The target is UPF0235 protein EDR02_08970, a bacterial protein.

Target sequence: MRAILSDHPDGAVIEILCQPGAVRNELVGVHSDALKIRLSAPPERGRANRMLCGYVAEVLGVSRGDVRVQSGTRSRRKRLLVVAKSAKDVLVKVADALHRQA

Starting nanobody, with residues numbered sequentially along the chain: QVQLVETGGGSVQAGDSLTLSCAASERISSFLVIGWYRQVPGKEREPVAALRISDGATNYADSVEGRFTISRDNAKNTMYLRMSSLKPEDTAVYYCAALLRLRGYGLKEYWGQGTQVTVSS

The predicted pose of the binder on its target:
Amino acid sequence: MRAILSDHPDGAVIEILCQPGAVRNELVGVHSDALKIRLSAPPERGRANRMLCGYVAEVLGVSRGDVRVQSGTRSRRKRLLVVAKSAKDVLVKVADALHRQA
Amino acid sequence: QVQLVETGGGSVQAGDSLTLSCAASERISSFLVIGWYRQVPGKEREPVAALRISDGATNYADSVEGRFTISRDNAKNTMYLRMSSLKPEDTAVYYCAALLRLRGYGLKEYWGQGTQVTVSS
Repeated sequence: MRAILSDHPDGAVIEILCQPGAVRNELVGVHSDALKIRLSAPPERGRANRMLCGYVAEVLGVSRGDVRVQSGTRSRRKRLLVVAKSAKDVLVKVADALHRQA
Repeated sequence: QVQLVETGGGSVQAGDSLTLSCAASERISSFLVIGWYRQVPGKEREPVAALRISDGATNYADSVEGRFTISRDNAKNTMYLRMSSLKPEDTAVYYCAALLRLRGYGLKEYWGQGTQVTVSS
């Protein structure tokens, strides 16, 4: 089992599994030890990554500039850095987001 | 490893009430969020109700608010979905779900196998 969240010197890292080509952006749940997100992604990679970071920031209630792709820019499985937040803080926000989608 | 087992599904008439139960193999007080989802054949699974364990806050889909109630009994390790004023549109397979924090800031979502609810006109 791999951790979905981990501490980082600059904040916390989230494991993300992207599913592009959706009608809308959607937080799906926890799949394969990652937070699964559907994106209404444009065909180009850079726009999908920017859309992902913006959506994750919205879902977590943090500033758009506080969410960055840490690794996996060319992969469906990505790691995002949430700046200046602990893994514990981000875990609470993720749990709240999954609660709100009900 | 958490196991969730739904019971209480069945066939009822429109306007009836039905309560679903979900027994958990772990203490419910250790979960972060518990919830119920439903799925109609040919459609995606949709959220119905959720309860945040830390403060008991509830959230409901617009289509069921005022008719359905999520609750729990910590002593019995069981969560419930009380459904009243049932409509044919509520016909679906209902799943309970639980979100658990794992060691090292892991998160894991556990799902039951589902129970059928059928509401006839």

All structures and outcomes here came from computational prediction, and none was tested experimentally.

The first design carried p.Arg52Pro in the nanobody's CDR2, a swap predicted to weaken binding greatly. Arg52 had formed a salt bridge with target Asp96 and rested against target His99. Proline offers neither the charge nor the reach, which probably explains why the variant could not be placed reliably. The starting sequence remained the baseline.

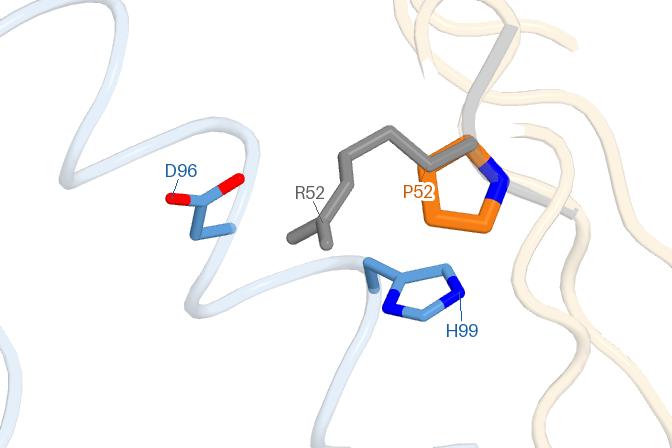
The p.Arg52Pro swap overlaid on the earlier pose near Asp96 and His99, with the old side chain gray, the new one orange and target residues blue. Throughout, dashed lines are the polar contacts of just the one model drawn; some don't hold up in repeat predictions, and the text doesn't count them.

With p.Ala50Leu, also in CDR2, predicted affinity rose sharply. Alanine had contacted only target His99, whereas leucine also reached Ala102, plausibly filling spare room beside the target's C-terminus. Nearby, binder Tyr37 gained a hydrogen bond to target Gln101, and binder Asn59 gained one to the His99 side chain while losing those to the backbone of Arg100 and Ala102. This design became the baseline.

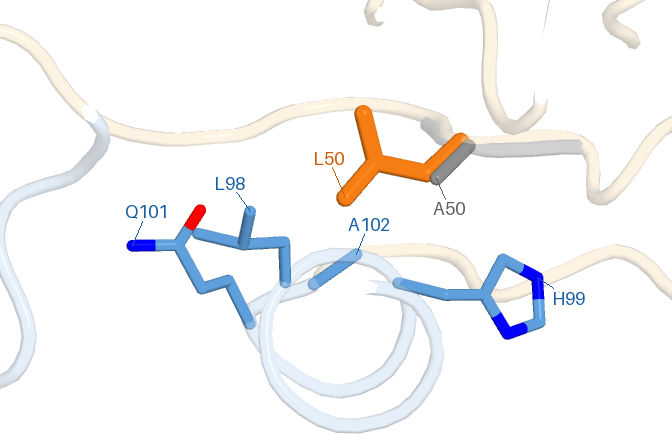
The p.Ala50Leu swap with target Leu98, His99, Gln101 and Ala102.

The CDR2 swap p.Arg52Val was computed to be highly unfavorable and was dropped. The salt bridge to target Asp96 was again forfeited, and no dependable binding arrangement emerged. Since valine fared like proline, the missing arginine seemed a better explanation than proline's rigidity.

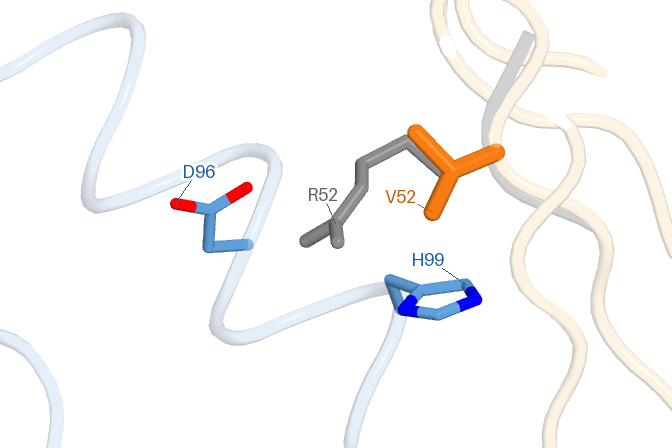
The p.Arg52Val swap overlaid on the earlier pose, with target Asp96 and His99.

In CDR1, p.Val33Thr was predicted to destabilize the complex severely and was discarded. Valine had lain against target His99; with threonine, the nanobody's position became uncertain. The residues are similar in shape, so the likely cost was putting a hydroxyl where a nonpolar surface was preferred.

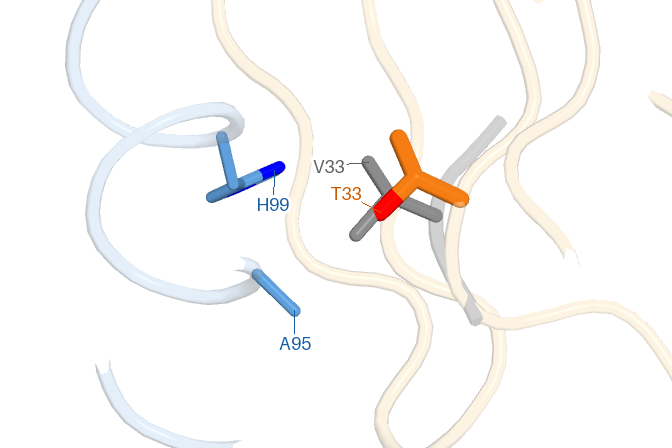
The p.Val33Thr swap with target Ala95 and His99.

Predicted affinity fell steeply with p.Tyr105Glu in CDR3, leaving the baseline unchanged. Tyrosine had covered target Leu5, Ala87, Lys88 and Leu91, and its backbone had hydrogen-bonded to that of Leu5. The variant had no convincing bound structure. A negative charge may have been unwelcome beside this largely nonpolar patch and the nearby target Asp7.

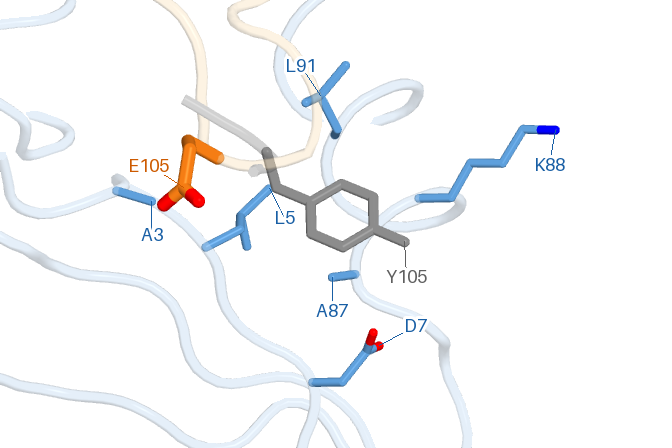
The p.Tyr105Glu swap overlaid on the earlier pose, with target Leu5, Asp7, Ala87, Lys88 and Leu91.

The next design, p.Leu32Pro in CDR1, was predicted to weaken binding drastically and was set aside. Leucine had only grazed target Leu91 and Ala95, so lost contact hardly explained why the variant could not be positioned with confidence. Proline may instead have distorted the loop beside binder Val33.

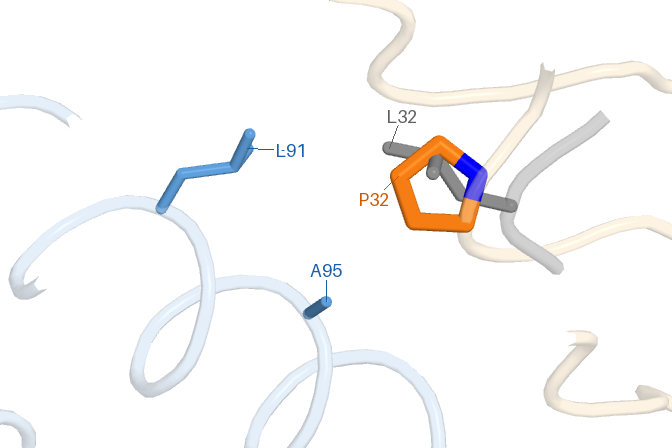
The p.Leu32Pro swap with target Leu91 and Ala95.

In CDR3, p.Glu109Met was predicted to strengthen binding. Glutamate had lain against target Gly29 and Val30 and hydrogen-bonded to the Val30 backbone, while methionine made no consistent contact in this design. The contacts therefore did not explain the gain, though removing a charge from nonpolar surroundings may have helped. Met109 joined Leu50 in the baseline.

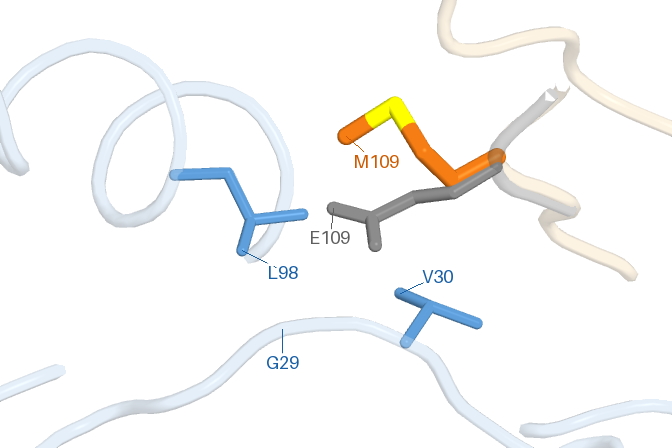
The p.Glu109Met swap with target Gly29, Val30 and Leu98.

The CDR3 swap p.Tyr105Asn was computed to be favorable. Asparagine gave up tyrosine's contacts with target Leu5 and Leu91, kept those with Ala87 and Lys88, and added a hydrogen bond to Asp7. A neutral amide can donate such a bond where glutamate would be repelled, which could account for their different outcomes. Elsewhere, binder Glu44 gained a salt bridge to target Lys36, binder Arg101 moved against target Lys88 despite their like charges, and binder Leu107 lost side-chain contact with target Ile4. The baseline now included Asn105.

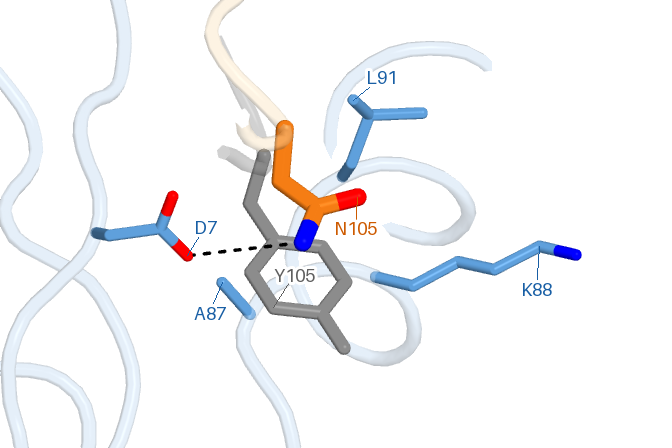
The p.Tyr105Asn swap with target Asp7, Ala87, Lys88 and Leu91, the old binder overlaid on the new pose.

With p.Leu107Phe in CDR3, predicted affinity plunged, and the swap was rejected. Leucine had nestled against target Leu91 and Val94 while its backbone paired with that of Ile4 and Leu5. Phenylalanine left the binding mode unresolved, perhaps because its rigid ring could not fit without disturbing that pairing.

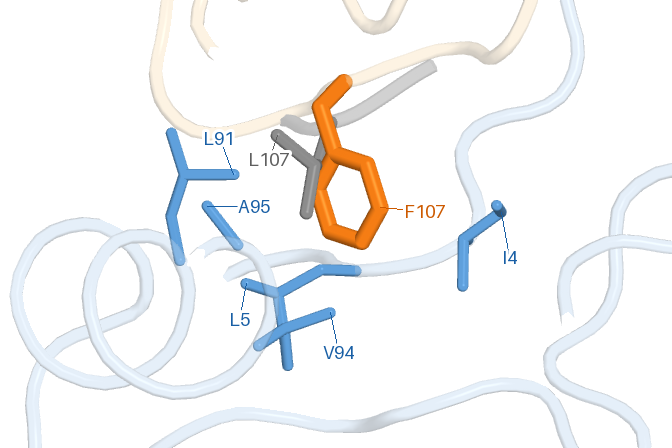
The p.Leu107Phe swap with target Ile4, Leu5, Leu91, Val94 and Ala95.

Next door in CDR3, p.Gly106Ser left predicted affinity about the same. Glycine had brushed target Leu5 and Leu91, and serine added only faint contact with Ala3 and Ser6. Binder Asn105 lost its bond to target Asp7 and its contact with Lys88, a caution against crediting that bond alone for the earlier gain. The baseline kept glycine.

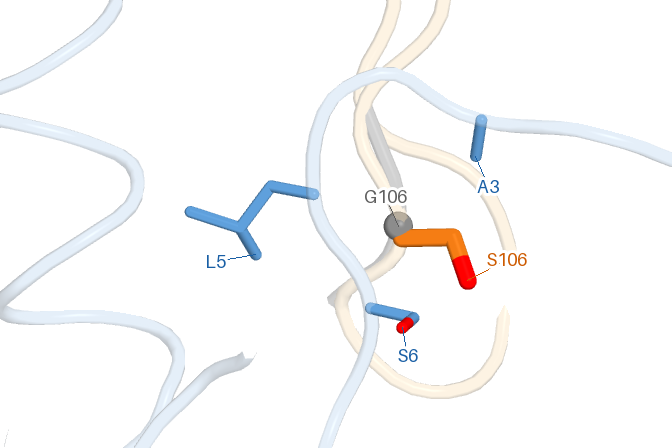
The p.Gly106Ser swap with target Ala3, Leu5 and Ser6.

The design carrying p.Leu107Arg in CDR3 was predicted to destabilize the complex greatly and went no further. A long, charged side chain replaced the leucine against target Leu91 and Val94, and no trustworthy placement was found. Together with the phenylalanine result, this suggested a site selective for both shape and nonpolar character.

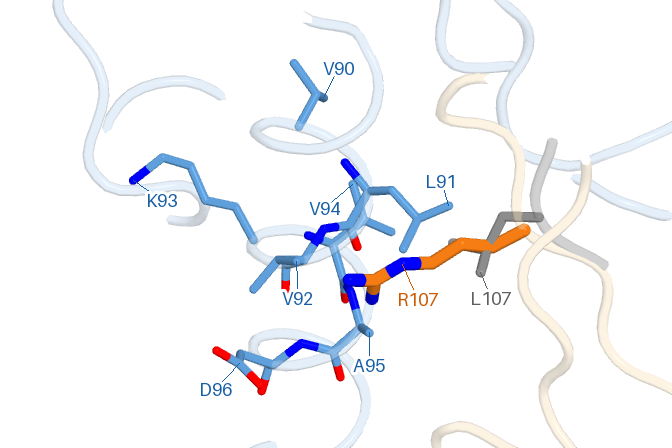
The p.Leu107Arg swap overlaid on the earlier pose, with target Leu91, Val94 and Ala95.

Back in CDR2, p.Asn59Asp was computed to be strongly unfavorable, so the baseline stood. Asparagine had hydrogen-bonded to the backbone and side chain of target His99 and touched Ala102. Aspartate still contacted His99, Arg100 and Ala102, but hydrogen-bonded only to the Ala102 backbone, while binder Leu107 gained contact with target Leu5. Losing the amide donor, and placing a negative charge near the target's C-terminus, were plausible causes.

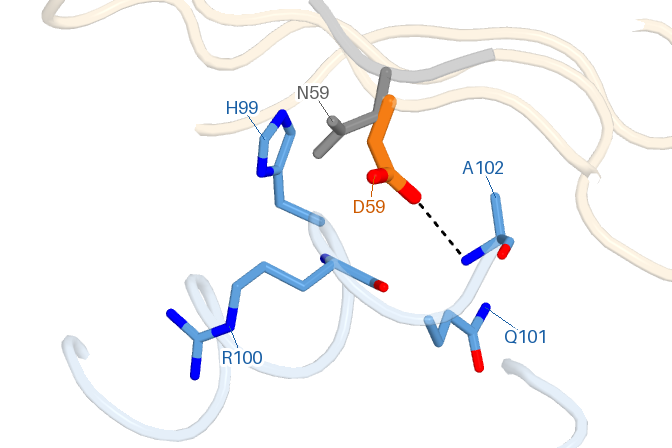
The p.Asn59Asp swap with target His99, Arg100, Gln101 and Ala102.

Predicted binding was essentially unchanged by p.Tyr110Trp in CDR3, which was not adopted. Tyrosine had scarcely reached target Met1, and tryptophan made no lasting contact. The position appeared too peripheral for a larger ring to matter.

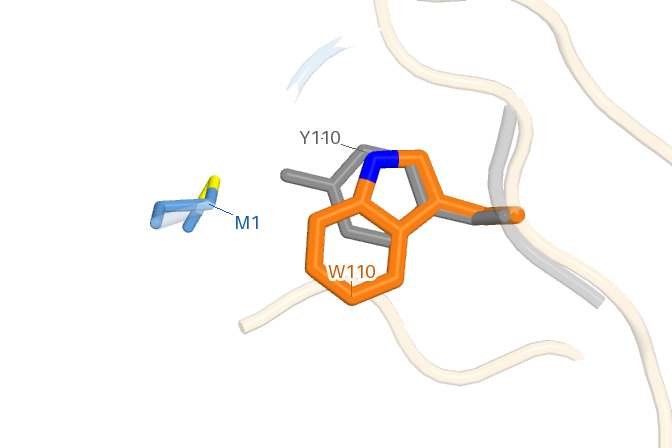
The p.Tyr110Trp swap with target Met1.

The CDR1 swap p.Val33Ile was computed to be roughly neutral, and valine stayed. Isoleucine kept the contact with target His99 and extended to Ala95. Binder Asn59 also settled against His99, while binder Arg101 lost contact with target Lys88. Set beside the threonine result, this suggested that remaining nonpolar mattered more than a little extra size.

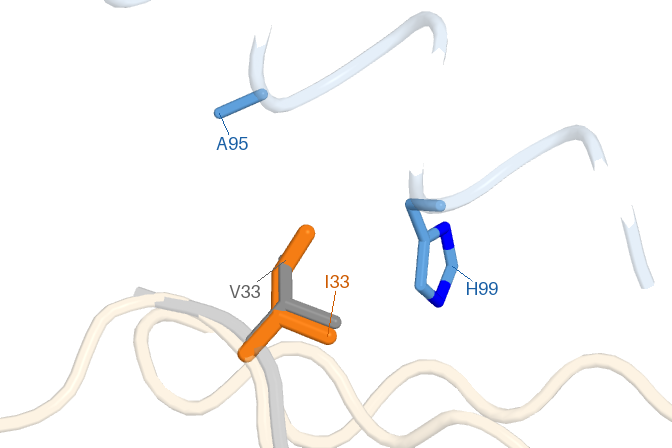
The p.Val33Ile swap with target Ala95 and His99.

In CDR3, p.Lys108Trp was predicted to weaken binding severely and was not kept. Lysine had lain along target Met1, hydrogen-bonded to the Arg2 backbone and formed a salt bridge with Asp33. Tryptophan is bulky and uncharged, and losing these polar interactions probably explained why no clear binding mode remained.

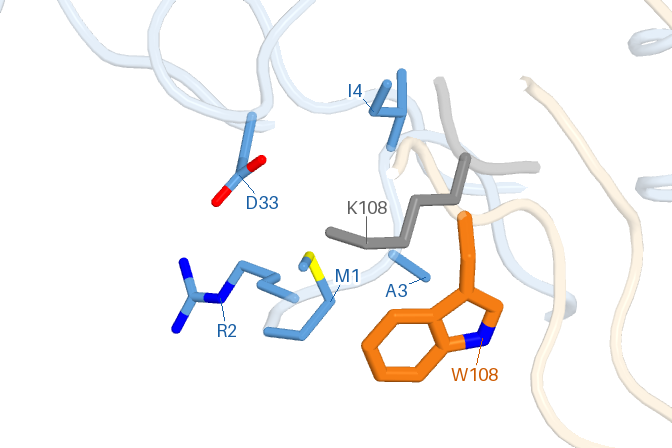
The p.Lys108Trp swap with target Met1, Arg2 and Asp33.

Predicted affinity fell with p.Leu32Phe in CDR1, so the baseline retained leucine. The ring pressed on target Leu91, which leucine had only skimmed, while binder Arg101 lost contact with target Lys88. Closer contact brought no benefit; as with proline, the swap may have disturbed the shape of the binder's loops.

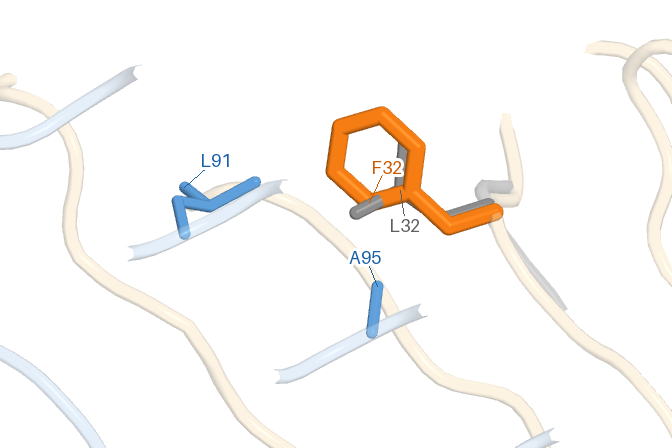
The p.Leu32Phe swap with target Leu91 and Ala95.

The CDR2 swap p.Ala57Thr made no appreciable difference to predicted binding and was left out. Both residues hydrogen-bonded to target His99 through their own backbone, and threonine added side-chain contact with it. The useful interaction here seemed to be the one that needed no particular side chain.

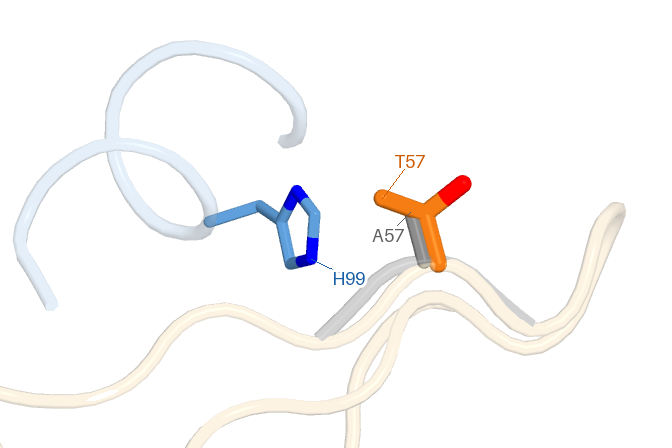
The p.Ala57Thr swap with target His99.

In CDR3, p.Met109Tyr was predicted to destabilize the complex and was passed over. Methionine, which in the current baseline touched target Val30, gave way to a ring contacting Ile4, Val30 and Leu98, and binder Leu107 gained contact with target Leu5. These additions did not explain the decline, though flexible methionine may have been easier to accommodate.

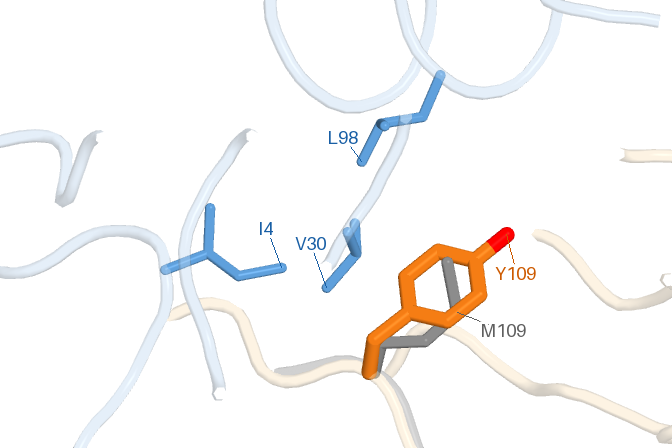
The p.Met109Tyr swap with target Ile4, Val30 and Leu98.

The best design overall combined p.Ala50Leu, p.Glu109Met and p.Tyr105Asn. It had a confidently modelled interface and was predicted to bind far more strongly than the starting nanobody.

Final sequence: QVQLVETGGGSVQAGDSLTLSCAASERISSFLVIGWYRQVPGKEREPVALLRISDGATNYADSVEGRFTISRDNAKNTMYLRMSSLKPEDTAVYYCAALLRLRGNGLKMYWGQGTQVTVSS

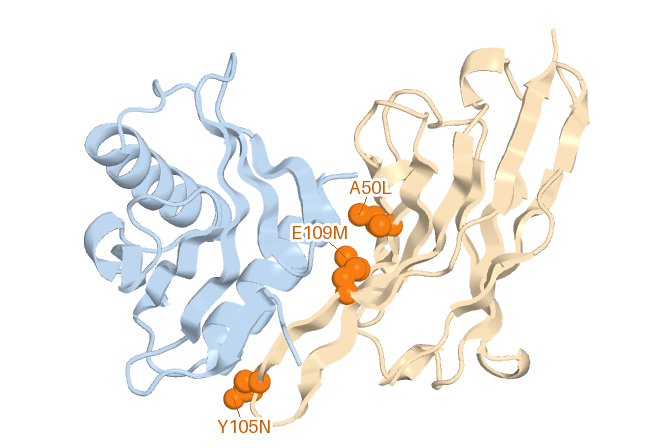
The whole final complex, with the target pale blue, the binder pale orange and side chains differing from the start shown as orange spheres.

The predictions favored a binder that gripped both ends of the target chain. Around the target's C-terminal His99 and Ala102, they favored leucine at binder position 50, valine or isoleucine at 33 and a neutral amide at 59, with Arg52 reaching target Asp96. Toward the N-terminus, they favored Leu107, paired through its backbone with target Ile4 and Leu5 and resting against Leu91 and Val94, and Lys108, reaching target Asp33. Asparagine suited binder position 105 near target Asp7, and methionine suited 109 beside target Val30.

The predictions disfavored removing the positive charge at binder positions 52 or 108, acidic residues at 59 or 105, a hydroxyl at 33, proline at 32, arginine at 107, and aromatic rings at 32, 107 or 109. The swaps tried at 57, 106 and 110 offered nothing. Throughout, a side chain's fit and charge were better guides to predicted affinity than how much of the target it touched.